# Side-chain chemistry at the interface of a minibinder and cytochrome b562

A binder for a largely helical protein has to fit nonpolar side chains against an uneven surface while compensating the polar groups that it separates from water. Cytochrome b562 from Acinetobacter posed this problem to a 63-residue minibinder, which was altered in steps, each made on the running best and compared with it. All structures and binding effects were computed, not measured.

Target sequence: MKRIGQMIGAITLSLAVQSVFAADLGQDMETLENNYELFQETQNTQQALSALIAMQKAVLDAKQSIPMKLIGQPDSSPEVLGYRKALDSLNTELTQTLALVKAGNLQQAHEQAIPAIDSMRKTNHQKFR

Starting binder sequence: MSPNAILRLMLEQIRAEGALGLITPEEYEEKLRAFEELREKMIKIHGPKEMGWLFGSDDDDDQ

Structure prediction before any mutation:
Amino acid sequence: MKRIGQMIGAITLSLAVQSVFAADLGQDMETLENNYELFQETQNTQQALSALIAMQKAVLDAKQSIPMKLIGQPDSSPEVLGYRKALDSLNTELTQTLALVKAGNLQQAHEQAIPAIDSMRKTNHQKFR
Amino acid sequence: MSPNAILRLMLEQIRAEGALGLITPEEYEEKLRAFEELREKMIKIHGPKEMGWLFGSDDDDDQ
């Protein structure tokens, strides 16, 4: 029995479209954390590559979203721009690190990337309080 | 669906309803107030994970 509730469909139309493109930012941060830990600990080139690639994918997914505290601000706001710039900076470092690992320089990748990424996290923690 | 996606879609829907004249100005303000209340609650529940590894949670040591 039921008309199938067509009245609700119009109100939720935009929800369906947006949910297809929405990222899970909490999951992206968890993916970054787990793969960064693997990258730091591994001596295996293929494991390092997989971890860095997963991190880049998580960065790209996070760029499809913004933190809940920023929802409602325009894309041009300093906080939204700063969020996206922080992700871009991390992606740039990951790209450079990937190149080192692909060239067979895993030790150099660890020595360069870990201080750089840890410094970025420290800076972001201070800025996004 | 993620918490921030839910909030983004709710806000977009409220703004679309207002822009298309589907709700009164009073209804628009009521929906915005309800949205803000929900957003604040969801930030408390999900915000630490959302800010997480890259952006950090609230730093209790800095308090």
């Amino acid at each position: 029995m039921k008309r199938i509730g067509q009245m609700i469909g119009a109100i939720t139309l935009s929800l369906a479209v947006q949910s297809v493109f929405a990222a899970d930012l909490g999951q992206d941060m968890e993916t970054l954390e787990n793969n960064y830990e693997l990258f730091q600990e591994t001596q295996n080139t293929q494991q390092a590559l997989s971890a860095l690639i997963a991190m880049q994918k998580a960065v790209l997914d996070a760029k499809q979203s913004i933190p809940m505290k920023l929802i409602g601000q325009p894309d041009s706001s300093p906080e939204v721009l700063g969020y996206r710039k922080a992700l871009d900076s991390l992606n740039t470092e990951l790209t450079q690190t990937l190149a080192l690992v692909k060239a067979g320089n895993l030790q150099q990748a660890h020595e360069q990337a870990i201080p750089a990424i840890d410094s970025m996290r420290k800076t972001n923690h201070q800025k996004f309080r | 669906m993620s918490p921030n996606a839910i909030l983004r879609l709710m806000l977009e829907q409220i703004r679309a309803e207002g822009a298309l004249g589907l709700i009164t100005p009073e209804e628009y303000e009521e929906k915005l107030r309800a949205f803000e209340e929900l957003r604040e609650k969801m930030i408390k529940i999900h915000g630490p994970k959302e800010m997480g590894w890259l952006f950090g949670s609230d730093d209790d040591d800095d308090q």

## The second helix and the tail

In the first step, adding K41E and D59S to the binder was predicted to make binding tighter. Neither position, in the second helix and the C-terminal tail respectively, had a lasting contact before or after. Binder N4 and H46 gained contacts with target M68, but any effect of the changes appeared indirect and could not be assigned to either. Both were carried forward.

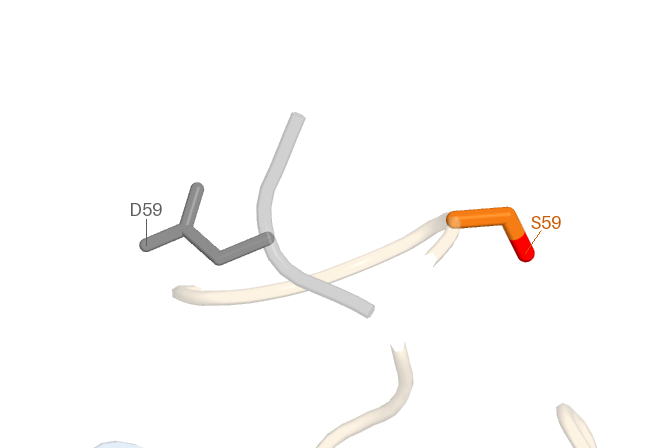
D59S with the old binder laid onto the new pose, old side chain gray and new orange; target residues, blue in close-ups, lie too far away to be drawn. Throughout, dashed lines are the polar contacts of just the one model drawn; only those that persist from model to model count as bonds in the text.

According to the prediction, W53E made the binder far worse at holding the target. This tail tryptophan had lain among target M29, L32, E33, Y36, M55, I117 and R121, its backbone hydrogen-bonded to R121 and H125. The variant could not be placed reliably, probably because a small, charged glutamate cannot replace an indole ring in such nonpolar surroundings.

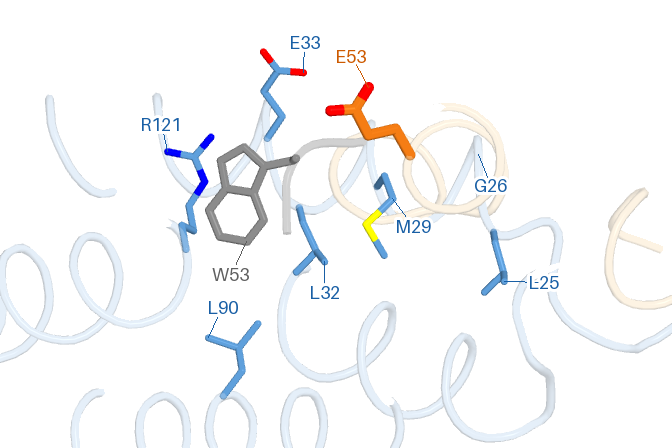
W53E laid onto the earlier pose, with target L25, G26, M29, L32, E33, L90 and R121.

Modelled binding after M51I and F55W deteriorated. Binder M51 had contacted target P67, K69 and F128, whereas isoleucine only grazed M29. At binder position 55, tryptophan kept target Y83, N124 and F128 but lost M29, A86 and L87. Both replacements were hydrophobic, which suggested a mismatch of shape at one or both sites.

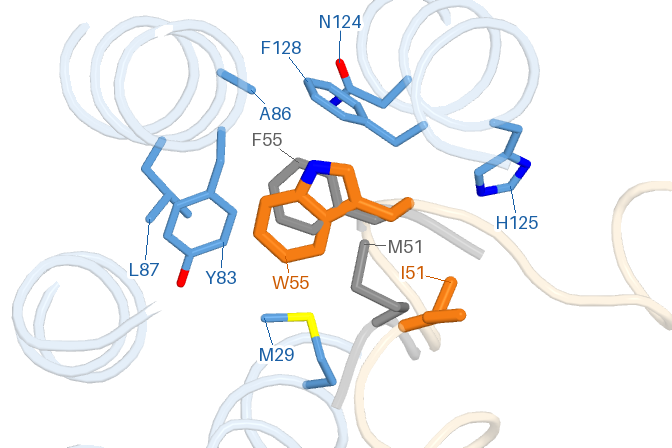
F55W and M51I, with target M29, Y83, A86, L87, N124, H125 and F128.

## Contacts along both helices and the loops

The R15F/L22F variant's predicted affinity decreased. In the first helix, binder R15 had donated a hydrogen bond to the backbone of target G72, which a phenylalanine side chain cannot do. In the connecting loop, binder L22 had rested against target I8. Neither new ring found a stable partner, so either loss may have mattered.

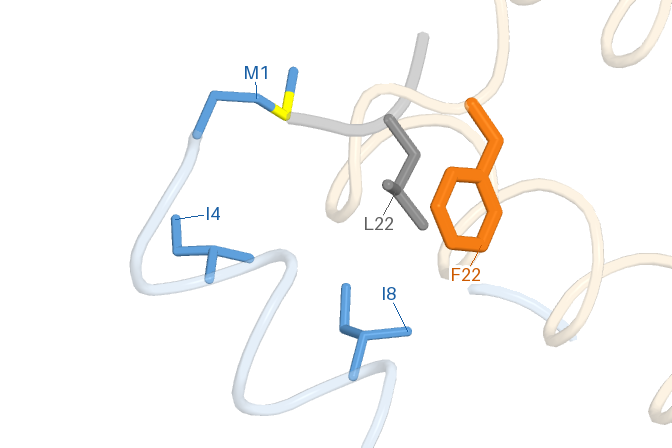
L22F, with target M1, I4 and I8.

Adding G52W was expected to weaken binding. The glycine had only brushed target M29 and H125. Tryptophan reached target M29, L32, E33, Y36 and R121, the surface that binder W53 had occupied. The pose shifted, and binder N4 and R8 lost their hydrogen bonds to target S65. The adjacent tryptophans apparently competed for one site.

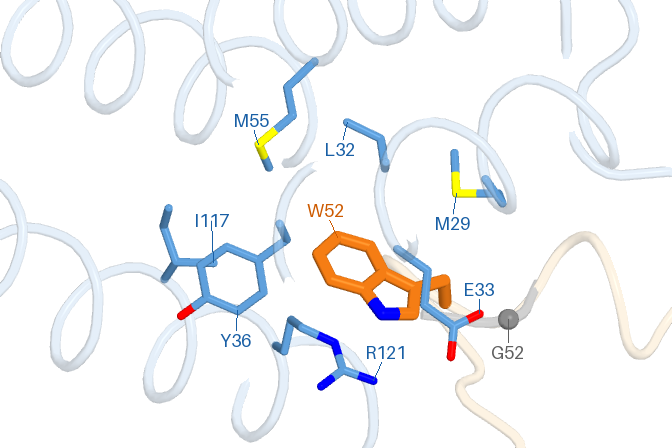
G52W, with target M29, L32, E33, Y36, M55, I117 and R121.

In the prediction, L9E with R39Q left the binder worse at holding the target. Binder L9 had lain against target L15, A16 and S19, a mostly nonpolar patch that glutamate did not engage. Binder Q39 retained arginine's hydrogen bond to the target M68 backbone but exchanged K69 for I71, and binder R8 lost its bond to target S65. The effects of the two changes could not be separated.

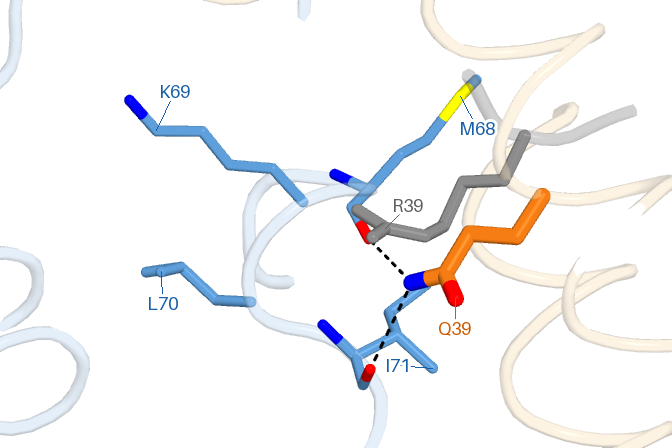
R39Q, with target M68, K69, L70 and I71.

Computed binding after P3I and R15N deteriorated. Isoleucine, like proline, only skimmed target M68, while asparagine, probably too short, lost the hydrogen bond to target G72. Binder N4 and R8 also ceased to bond with target S65, so replacing the proline may have disturbed the start of the helix.

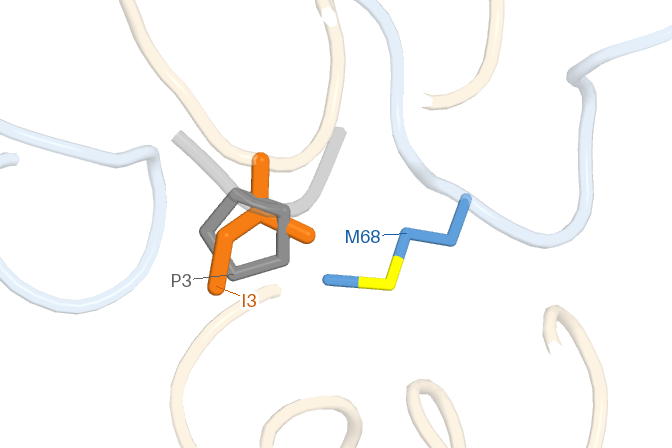
P3I, with the old binder laid onto the new pose beside target M68.

The I6R/E12A variant's predicted affinity increased, and it became the running best. Binder position 6 had no persistent contact in either form, and alanine gave up the contact of binder E12 with target L15. Removing a carboxylate from beside a leucine, or favouring the helix with alanine, may have helped, but the contacts did not explain the gain.

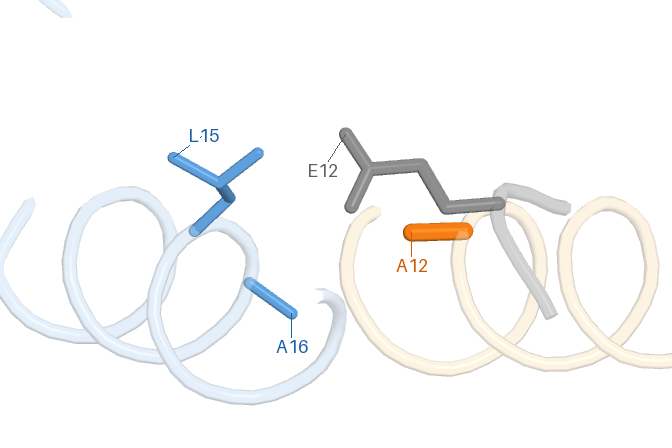
E12A, with target L15 and A16.

## The second helix against target P67 to I71

Adding F35S and E50Q was predicted to make binding much weaker. Serine lost the contact of binder F35 with target I71. Binder Q50 kept target L25 and the hydrogen bond to the M68 backbone, but no longer fitted closely against P67 and M68. Binder N4 also lost its bond to target S65. Both changes loosened contact with the same stretch, and neither could be singled out.

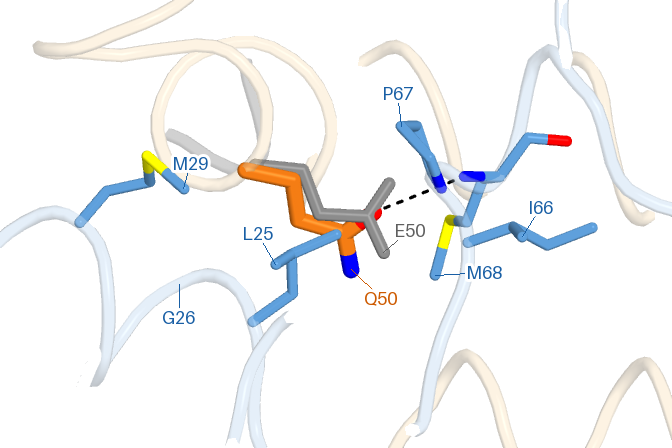
E50Q, with target L25, G26, M29, I66, P67 and M68.

According to the prediction, F35H made the binder no better or worse at holding the target, and it was not kept. Histidine met target I71 more lightly than phenylalanine had, while binder R39 gained contact with that residue, perhaps compensating for the smaller, more polar ring.

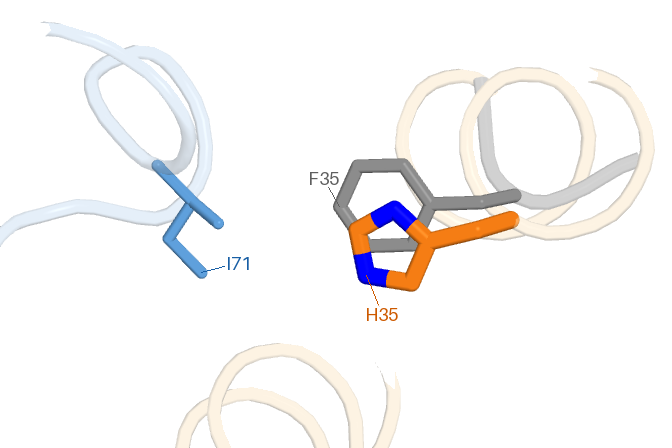
F35H, with target I71.

Modelled binding after M42Q improved, and the change joined the running best. Methionine and glutamine both lay against target M68, so the contacts offered no clear cause. Glutamine has a similar reach, and its polar tip may have suited a partly solvated position.

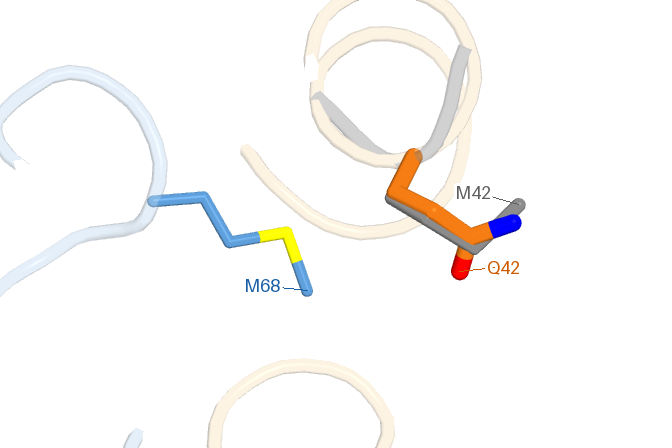
M42Q, with target M68.

## The first helix and the tail

The A16H variant's computed affinity was maintained, and the running best kept alanine. Neither side chain engaged the target consistently. Contacts of binder R8 with target S65 and binder W53 with target L90 lessened without evident cost.

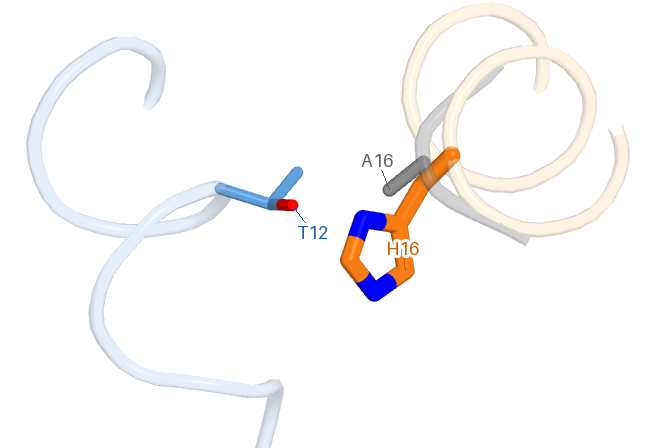
A16H, with target T12.

Adding R8E and A12V was expected to weaken binding greatly. Binder R8 had hydrogen-bonded to target S19 and S65 and leaned on I71. Glutamate kept the S65 bond and the I71 contact but lost S19, while valine lost alanine's faint contact with target L15. Arginine's ability to span both serines offered a plausible explanation, although R8E was not tested alone.

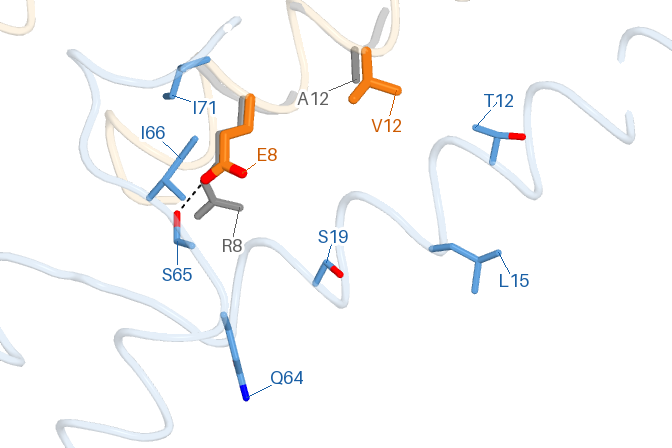
R8E and A12V, with target T12, L15, S19, Q64, S65, I66 and I71.

The prediction was that L54K made the binder worse at holding the target. Leucine had nestled against target M29 and L90, whereas lysine only grazed R121 and H125. The backbone of binder W53 also lost its hydrogen bond to target H125. A positive charge was probably ill suited to a nonpolar site bordered by arginine.

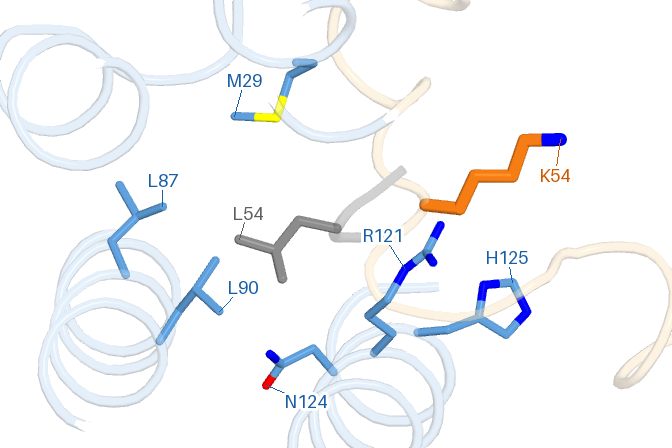
L54K, with target M29, L87, L90, R121, N124 and H125.

## The helical pair and target S65 to I71

Predicted binding after L20S and F35L deteriorated. Binder position 20 made no lasting contact either way, and leucine at position 35 lost a by then marginal contact with target I71. Such small differences explained little, and the changes may instead have unsettled the binder's own helices.

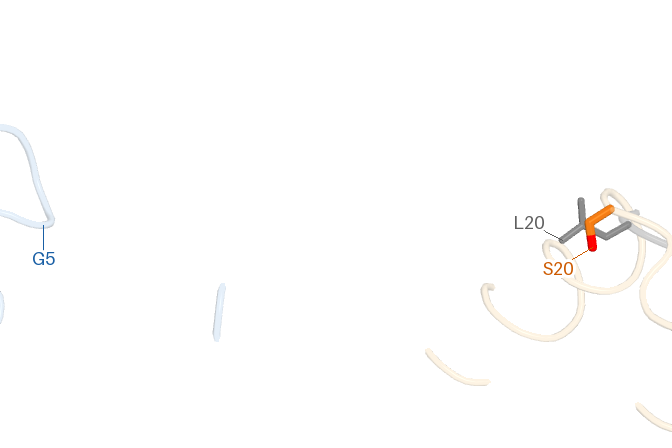
L20S, with target G5.

The N4S/K31R variant's modelled affinity decreased sharply. Binder N4 had hydrogen-bonded to target S65 and the I66 backbone while touching M68, and the shorter serine kept only the I66 bond. Because binder position 31 stayed out of steady contact, N4S was the likelier cause, though it was not isolated.

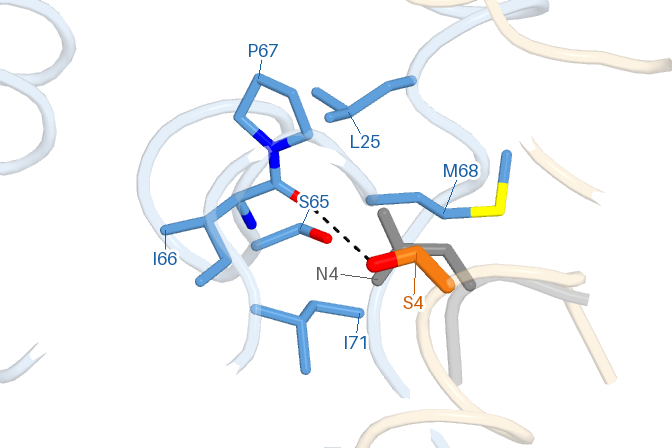
N4S, with target L25, S65, I66, P67, M68 and I71.

Adding F35L and Q42L was predicted to make binding weaker. Binder L35 again lacked the light contact with target I71, while binder L42 met target M68 as glutamine had. The result was compatible with a preference for a ring at position 35, a polar group at position 42, or both.

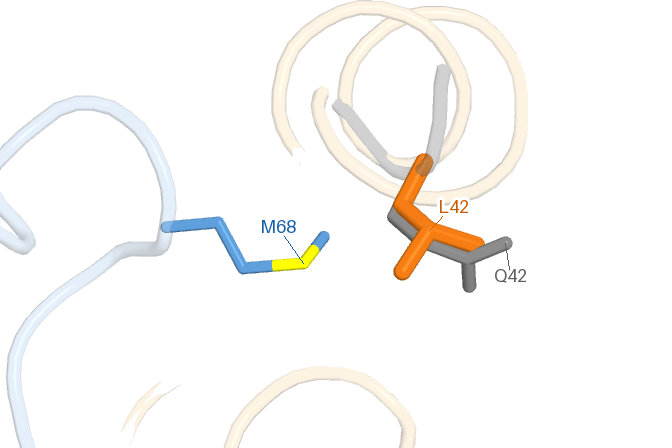
Q42L, with target M68.

## The assembled interface

The best design overall carried I6R, E12A, K41E, M42Q and D59S. It was predicted to bind far better than the starting design, with a confidently modelled interface.

Final binder sequence: MSPNARLRLMLAQIRAEGALGLITPEEYEEKLRAFEELREEQIKIHGPKEMGWLFGSDSDDDQ

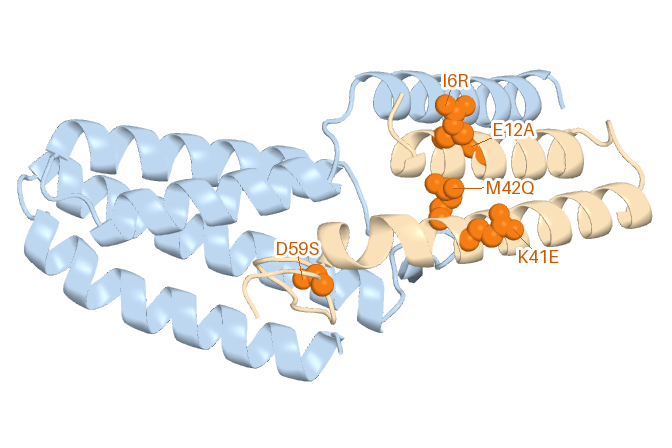
The whole final complex, with the target pale blue, the binder pale orange and side chains that differ from the start as orange spheres.

The predictions favoured a hydrophobic tail lying against the target's helices. Binder W53 supplied a large ring near target L32, Y36 and I117, and binder L54 an aliphatic group against target M29 and L90. Single changes supported both, as well as keeping glycine over tryptophan at position 52. A paired change supported retaining binder M51 and F55.

Along target S65 to G72, the predictions favoured hydrogen-bonding side chains of sufficient reach: binder N4, R8, R15, R39 and E50, although all that evidence came from paired changes. Glutamine was preferred at binder position 42, and either phenylalanine or histidine served at 35. The changes to avoid, on this computed evidence, were charges at positions 53 and 54, added bulk beside them, and shortening of the hydrogen-bond donors. The predicted gains all came from peripheral positions, with these central residues left in place.